# Designing a minibinder for a Ruthenibacterium thioredoxin family protein

Target, a thioredoxin family protein from Ruthenibacterium: MSLFGFMKKKTTPENTACTCGGTCAPAAQSTSAPDGAPAVKVLGGGCAACHTLMEHTQAAANALGLSVKLEAVTDFAEIAKYGVMSTPALVVNETVVSSGKVLTQDEAAKALAPLAQGQA

Starting binder: SNMVRREIRRLARRADRIKRRFLRLIRRLKREGASPERIRRIENRYQNFKQLTAHLERKARTDPEALMLFRFVNDLFERMLNAQ

Predicted complex (target, then binder):
Amino acid sequence: MSLFGFMKKKTTPENTACTCGGTCAPAAQSTSAPDGAPAVKVLGGGCAACHTLMEHTQAAANALGLSVKLEAVTDFAEIAKYGVMSTPALVVNETVVSSGKVLTQDEAAKALAPLAQGQA
Amino acid sequence: SNMVRREIRRLARRADRIKRRFLRLIRRLKREGASPERIRRIENRYQNFKQLTAHLERKARTDPEALMLFRFVNDLFERMLNAQ
Repeated sequence: MSLFGFMKKKTTPENTACTCGGTCAPAAQSTSAPDGAPAVKVLGGGCAACHTLMEHTQAAANALGLSVKLEAVTDFAEIAKYGVMSTPALVVNETVVSSGKVLTQDEAAKALAPLAQGQA
Repeated sequence: SNMVRREIRRLARRADRIKRRFLRLIRRLKREGASPERIRRIENRYQNFKQLTAHLERKARTDPEALMLFRFVNDLFERMLNAQ
């Protein structure tokens, strides 16, 4: 009896049990820049949608030549302080710029663009 | 203290009422044929509310900031429901 060999490694959808907004198994958090860089946060990290938003945001920062401190916020008490009702949410310099959707790289670049104007 | 426990219980009861309001709204939107996107957005907010309030309720027992946030989250989501 064979069930296709069980789809070897990495085909298991480990993140399918979490769609955001839970205490999911934590994904690796990114720390991308030292203390002087602008803070960019993704609220609700640890699920597939949140990881995708982080990837798009990092790619947008790279394309703009920005050095940003990108981190995932998974602690519900910390998330509550931002007053968002939906996750994933993107926060730039303590301002919520998007919530409840996964921005494309282009949309994330637009959200980050003001930071590029301030960097020398 | 007894005052903090009483306040936590009041906020938990309020959160239960807000959860029931969410469920009624979701049922109404489904009955009225609202777009799947709008229904999923409200369902996501309901799940976030449940997770936020469960966490904050536990943390509020020993952390005054968490108690304040528990009240804030109830206020925030209730205002959103009132606007529906």

Every structure and outcome here is a computer prediction, with no binding measured.

## Asn44Gln/Phe72Thr

What follows from a longer amide in binder helix 2 and a smaller residue in helix 3?

Prediction: Binding drops sharply, and no reliable pose emerges. Asn44 only grazes the target's Ser86 and Thr87, while Phe72 rests on target Gly83. Glycine leaves backbone exposed, which threonine may be too short to cover. The starting binder remains the working design.

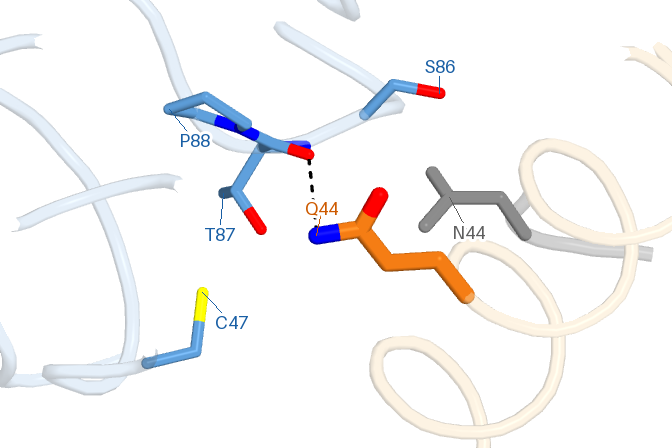
Asn44Gln near target Ser86 and Thr87, with the old side chain gray, the new one orange and target residues blue. Dashes in these pictures mark polar contacts in a single prediction; only those that persist from model to model count as bonds in the text.

## Leu52Met/His55Phe

How do methionine and phenylalanine fare in helix 2?

Prediction: This is a far better predicted binder and becomes the working design. Met52 keeps leucine's contacts with target Phe76 and Ala80 and also reaches Ile79. Phe55, like histidine, lies against target Phe76 and Ala77. A flexible chain and a nonpolar ring plausibly fit this hydrophobic patch more closely, though neither is tested alone. Elsewhere, binder Asn48 gains a hydrogen bond to target Thr87, and binder Leu69 leaves target Ala80.

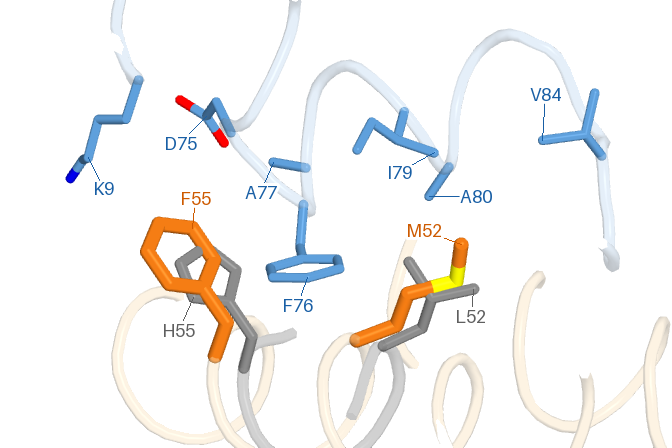
Leu52Met/His55Phe beside target Phe76, Ala77, Ile79 and Ala80.

## Arg41Trp/Leu76Gln

What if one position turns aromatic and another polar?

Prediction: The pair greatly diminishes predicted binding, leaving the pose uncertain. Arg41 merely brushes target Ser86, but Leu76 nestles against target Gly83 and Met85, where a polar amide may be a poor substitute.

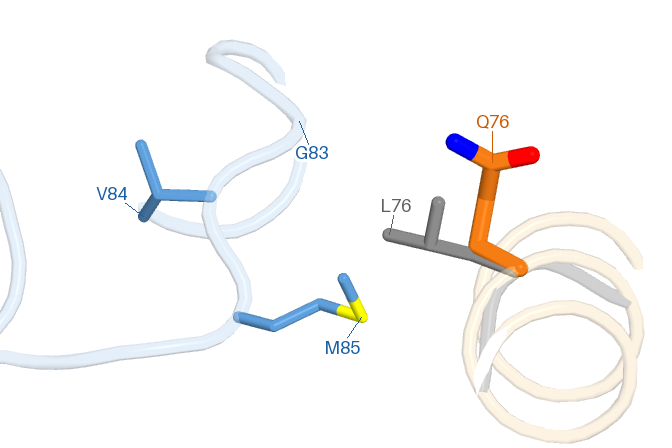
Leu76Gln, overlaid on the earlier pose, with target Gly83 and Met85.

## Phe55Leu/Leu76Ile

Does the binder respond to swaps among hydrophobic residues?

Prediction: It becomes a much poorer predicted binder, with no dependable pose. Leucine removes the ring facing target Phe76 and Ala77, and isoleucine branches closer to the backbone opposite target Gly83 and Met85. Shape may matter as much as hydrophobicity.

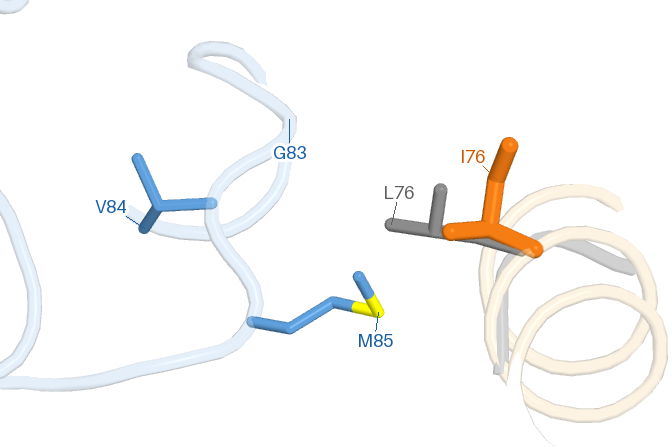
Leu76Ile, overlaid on the earlier pose, with target Gly83 and Met85.

## Met52Leu/Phe77Tyr

What comes of restoring Leu52 and adding a hydroxyl at binder position 77?

Prediction: Binding falls steeply, and the binder cannot be placed reliably. Leucine did not reach target Ile79 in the starting complex, and tyrosine adds polarity to a ring that sits against target Met85. Either could be costly.

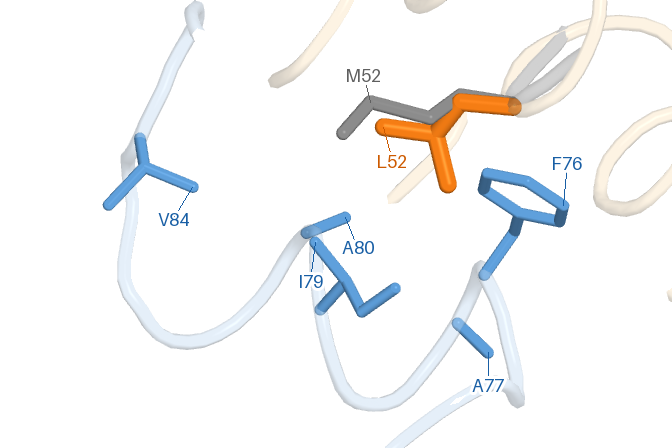
Met52Leu, overlaid on the earlier pose, with target Phe76, Ile79 and Ala80.

## Leu76Phe/Met80Glu

How does helix 3 take a new ring and a new acid?

Prediction: These changes are expected to diminish binding greatly, and no clear pose forms. Both original residues touch target Met85. Phenylalanine may crowd it, while glutamate offers its nonpolar side chain a charge.

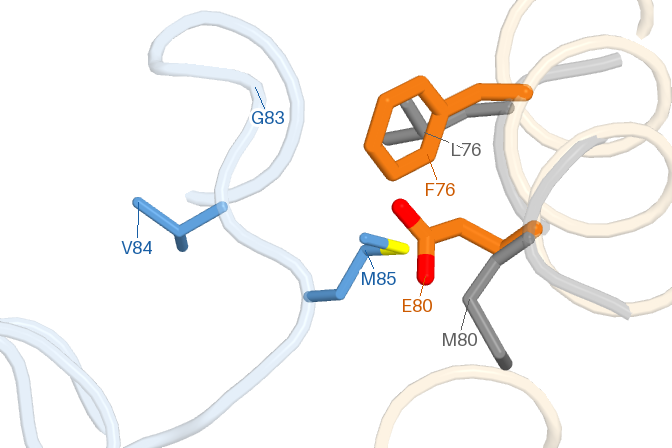
Leu76Phe/Met80Glu, overlaid on the earlier pose, with target Gly83 and Met85.

## Arg41Lys/Met52Trp

What do lysine and tryptophan do in helix 2?

Prediction: The design is a far poorer predicted binder, lacking a settled pose. Lysine preserves the charge at the interface's edge, so suspicion falls on tryptophan, perhaps too bulky for methionine's place among target Phe76, Ile79 and Ala80.

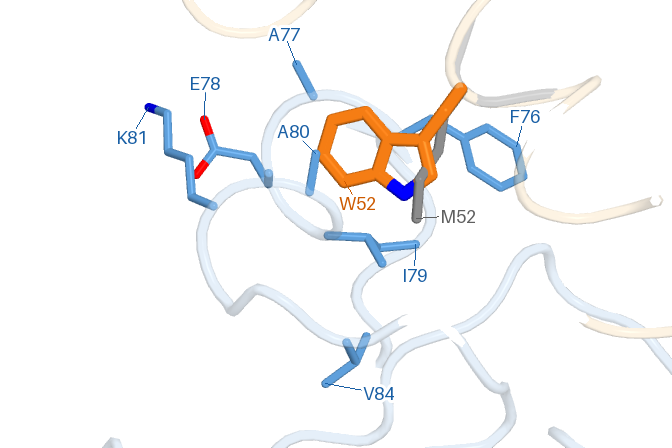
Met52Trp, overlaid on the earlier pose, with target Phe76, Ile79 and Ala80.

## Met52Leu/Arg79Lys

And if Leu52 returns with a swap between basic residues?

Prediction: Binding is much diminished, and the pose is unresolved. Arg79 has no lasting contact with the target, which suggests that losing methionine's reach toward target Ile79 is the larger cost.

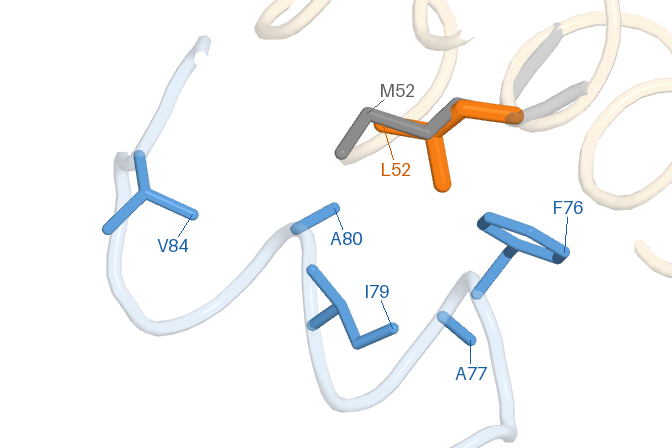
Met52Leu, overlaid on the earlier pose, with target Phe76, Ile79 and Ala80.

## Arg41His/Phe77Glu

What is the effect of histidine in helix 2 and glutamate in helix 3?

Prediction: A large loss of binding follows, with no trustworthy pose. Position 41 is peripheral, whereas Phe77 helps cover target Met85, a job for which a charged carboxylate seems ill suited.

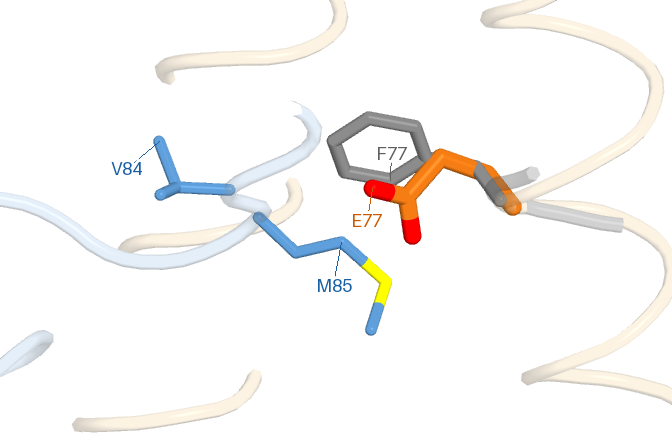
Phe77Glu, overlaid on the earlier pose, with target Val84 and Met85.

## Gln51Ile/Glu65Arg

How does a hydrophobic swap combine with a charge reversal?

Prediction: Together they diminish predicted binding severely, and the binder finds no definite position. Gln51 leans on target Phe76, and Glu65 forms a salt bridge with target Lys81. Arginine would probably repel that lysine, though isoleucine may also contribute.

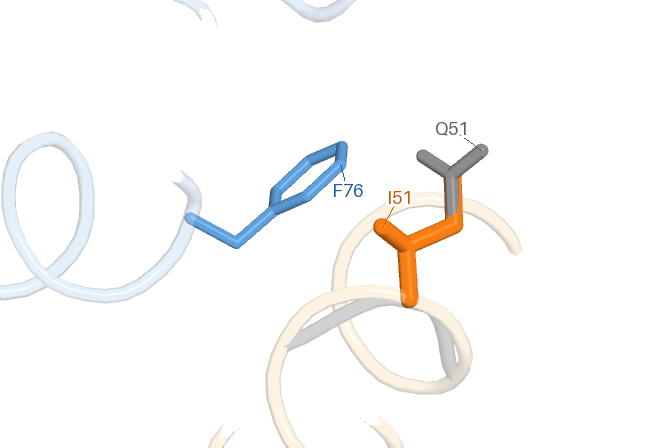
Gln51Ile, overlaid on the earlier pose, with target Phe76.

## Arg45Ser/Leu76Asn

What happens with two small polar residues?

Prediction: The result is a much poorer predicted binder. Ser45 keeps arginine's hydrogen bond to target Ser86 and adds one to the Met85 backbone, while Asn76 bonds to the target's Gly83 backbone. Both give up their predecessors' packing on Met85, and the new bonds apparently cannot compensate.

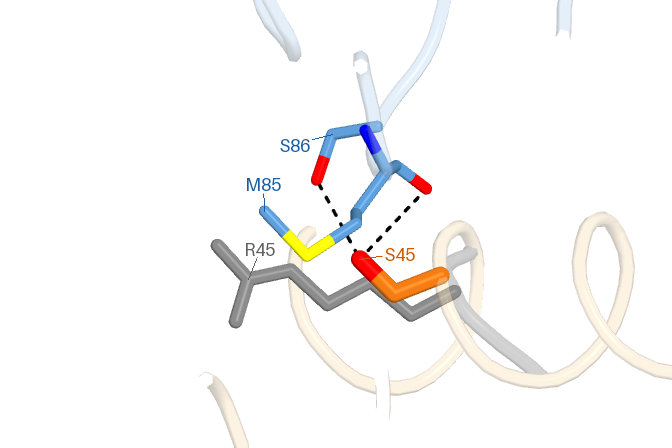
Arg45Ser beside target Met85 and Ser86.

## Arg45Leu/Leu76Gln

How do leucine and glutamine compare at those same positions?

Prediction: Binding declines heavily, and the pose shifts. Both still touch target Met85, and Gln76 hydrogen-bonds to the target's Gly83 backbone, but Leu45 loses arginine's hold on target Ser86. Binder Asn44, Met52 and Phe72 also lose contacts with target Thr87, Ile79 and Gly83 respectively, probably outweighing binder Leu69's gain of target Ala77.

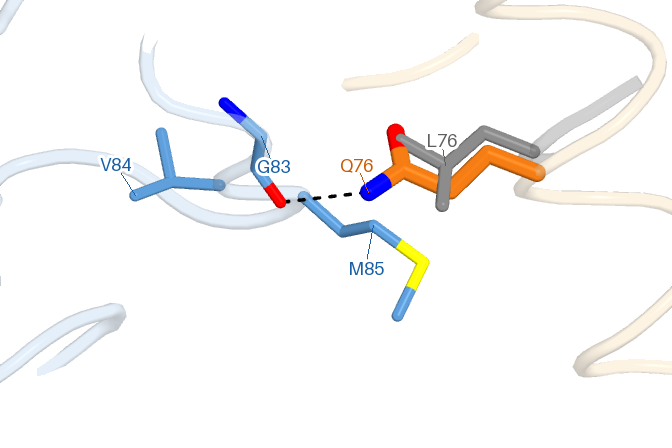
Leu76Gln beside target Gly83, Val84 and Met85.

## Met52Phe/Leu76Glu

What about a ring at binder position 52 and an acid at 76?

Prediction: This pair sharply diminishes predicted binding and yields no convincing pose. A rigid ring may not follow methionine's path toward target Ile79, and glutamate has no positive partner in target Gly83 or Met85.

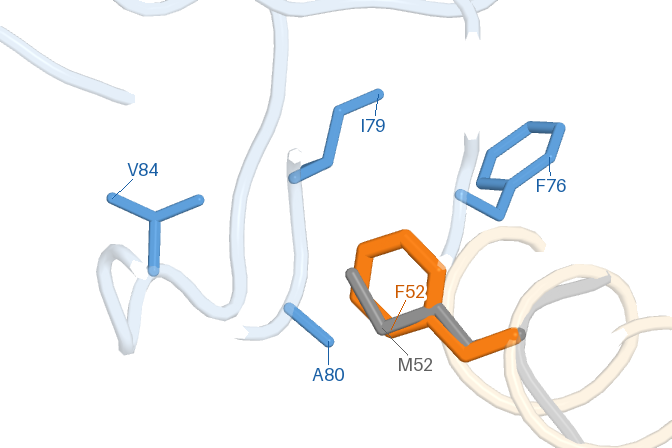
Met52Phe, overlaid on the earlier pose, with target Phe76, Ile79 and Ala80.

## Gln47Arg/Asn48Leu

What results when neighboring amides become arginine and leucine?

Prediction: The changes are predicted to boost binding, and this becomes the working design. Asn48 hydrogen-bonded to the target's Met85 backbone and Thr87; Leu48 instead packs against target Phe76, Met85, Ser86 and Thr87. The pose adjusts, with binder Arg45 releasing target Ser86 and binder Leu69 meeting target Ala77. Position 47 makes no persistent contact before or after, so leucine's bridging of the target's helix and loop is the likelier cause.

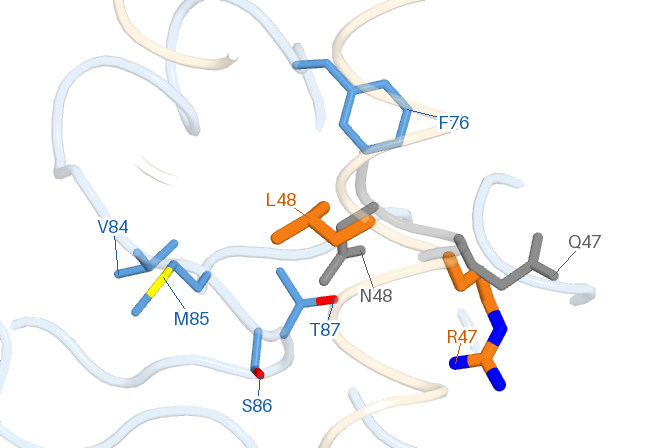
Gln47Arg/Asn48Leu with target Phe76, Met85, Ser86 and Thr87.

## Phe55Arg/Leu69Arg

How does the binder respond to two more arginines?

Prediction: Binding suffers greatly, with no reliable pose. Both replaced residues cover target Ala77, a nonpolar spot unlikely to welcome charge. Leu69 also touches target Lys81, which arginine could repel.

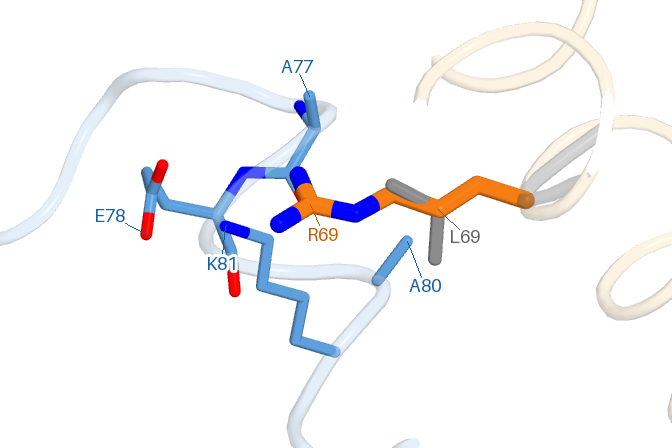
Leu69Arg, overlaid on the earlier pose, with target Ala77 and Lys81.

## Lys59Phe/Leu76Val

What if lysine becomes a ring and leucine gets shorter?

Prediction: This makes a far poorer predicted binder. Lys59 skims target Asp75, and Phe59 finds no stable contact. Val76 retains target Met85 but loses Gly83, suggesting that leucine's length matters.

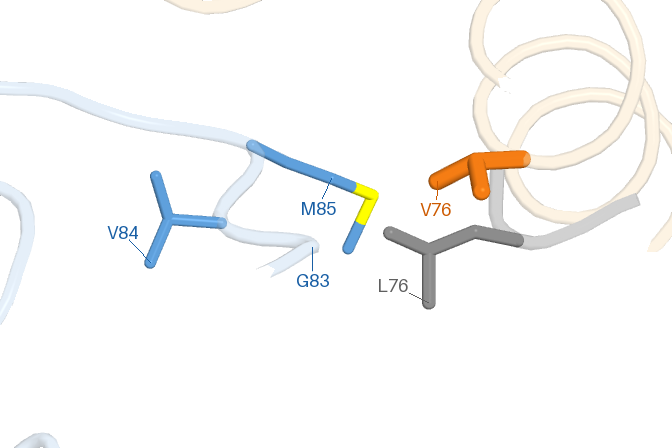
Leu76Val beside target Gly83, Val84 and Met85.

## Arg45Ser/Phe55His

Where do serine and a restored histidine leave the binder?

Prediction: Binding is about unchanged, and the working design stays. Ser45 trades packing on target Met85 for hydrogen bonds to its backbone and to Ser86. His55 keeps the ring contacts with target Phe76 and Ala77 and hydrogen-bonds to Asp75. Serine's tolerance here points toward Leu76Asn as the main liability in the earlier pairing.

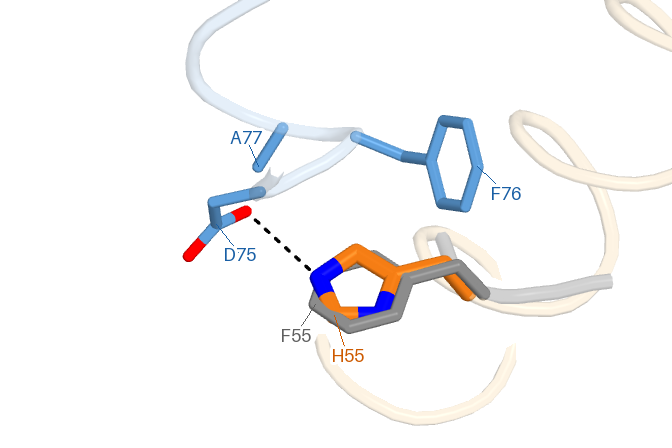
Phe55His beside target Asp75, Phe76 and Ala77.

## Glu65Ala/Leu76Thr

What follows from shortening two side chains in helix 3?

Prediction: The design is expected to bind far more weakly, in a shifted pose. Ala65 loses the salt bridge to target Lys81, and Thr76 touches target Met85 but no longer Gly83. Either loss could explain the result.

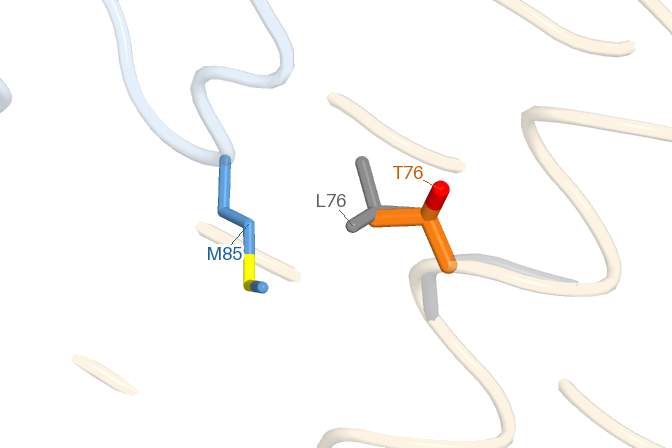
Leu76Thr beside target Met85, with the old binder overlaid on the new pose.

## Arg41Met/Phe55Tyr

How do methionine and tyrosine perform in helix 2?

Prediction: Binding holds roughly level, so neither change is kept. Met41, like arginine, only grazes target Ser86. Tyr55 stays against target Phe76 and Ala77 and adds packing and a hydrogen bond with Asp75. That bond may bring little because it competes with water.

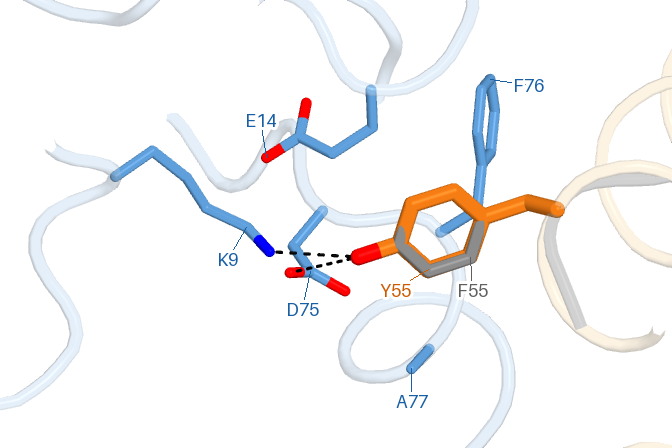
Phe55Tyr beside target Asp75, Phe76 and Ala77, with the old binder overlaid on the new pose.

## The final design

The best design carries Gln47Arg/Asn48Leu/Leu52Met/His55Phe. It is a far better predicted binder than the start, with a confidently modelled interface.

Final binder: SNMVRREIRRLARRADRIKRRFLRLIRRLKREGASPERIRRIENRYRLFKQMTAFLERKARTDPEALMLFRFVNDLFERMLNAQ

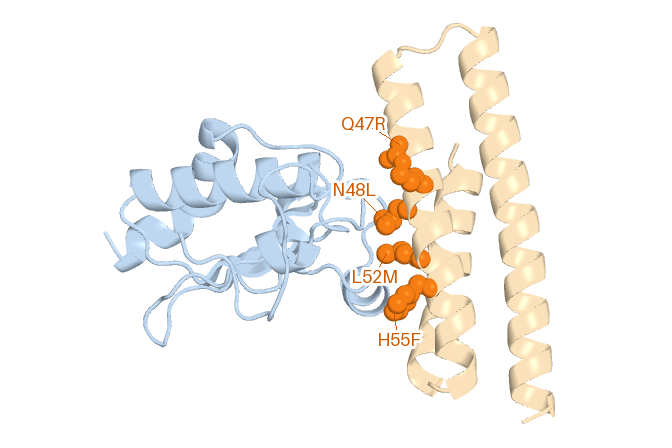
The final complex, target pale blue and binder pale orange, with side chains that differ from the start as orange spheres.

## What this target wants

The predictions favor closely fitted nonpolar cover over the target's Phe76 to Ala80 helix and Gly83 to Thr87 loop. Because changes come in pairs, preferences at single positions are inferences.

In binder helix 2, they favor Leu48 spanning target Phe76 and Met85, a flexible Met52 reaching target Ile79, and a ring at 55, whether phenylalanine, tyrosine or histidine. Binder Gln51 and Leu56 complete this face, while positions 41 and 45 allow some variation.

In helix 3, they favor Phe72 over target Gly83, with Leu76, Phe77 and Met80 around target Met85. Every design replacing Leu76 is a far poorer predicted binder, even with another hydrophobic residue there. Binder Glu65 supplies a negative partner for target Lys81, and binder Leu69 covers target Ala77 and Lys81.

The predictions argue against large rings at binder position 52, acids around target Met85, positive charges facing target Lys81, and trading the packing of binder Leu76 for hydrogen bonds.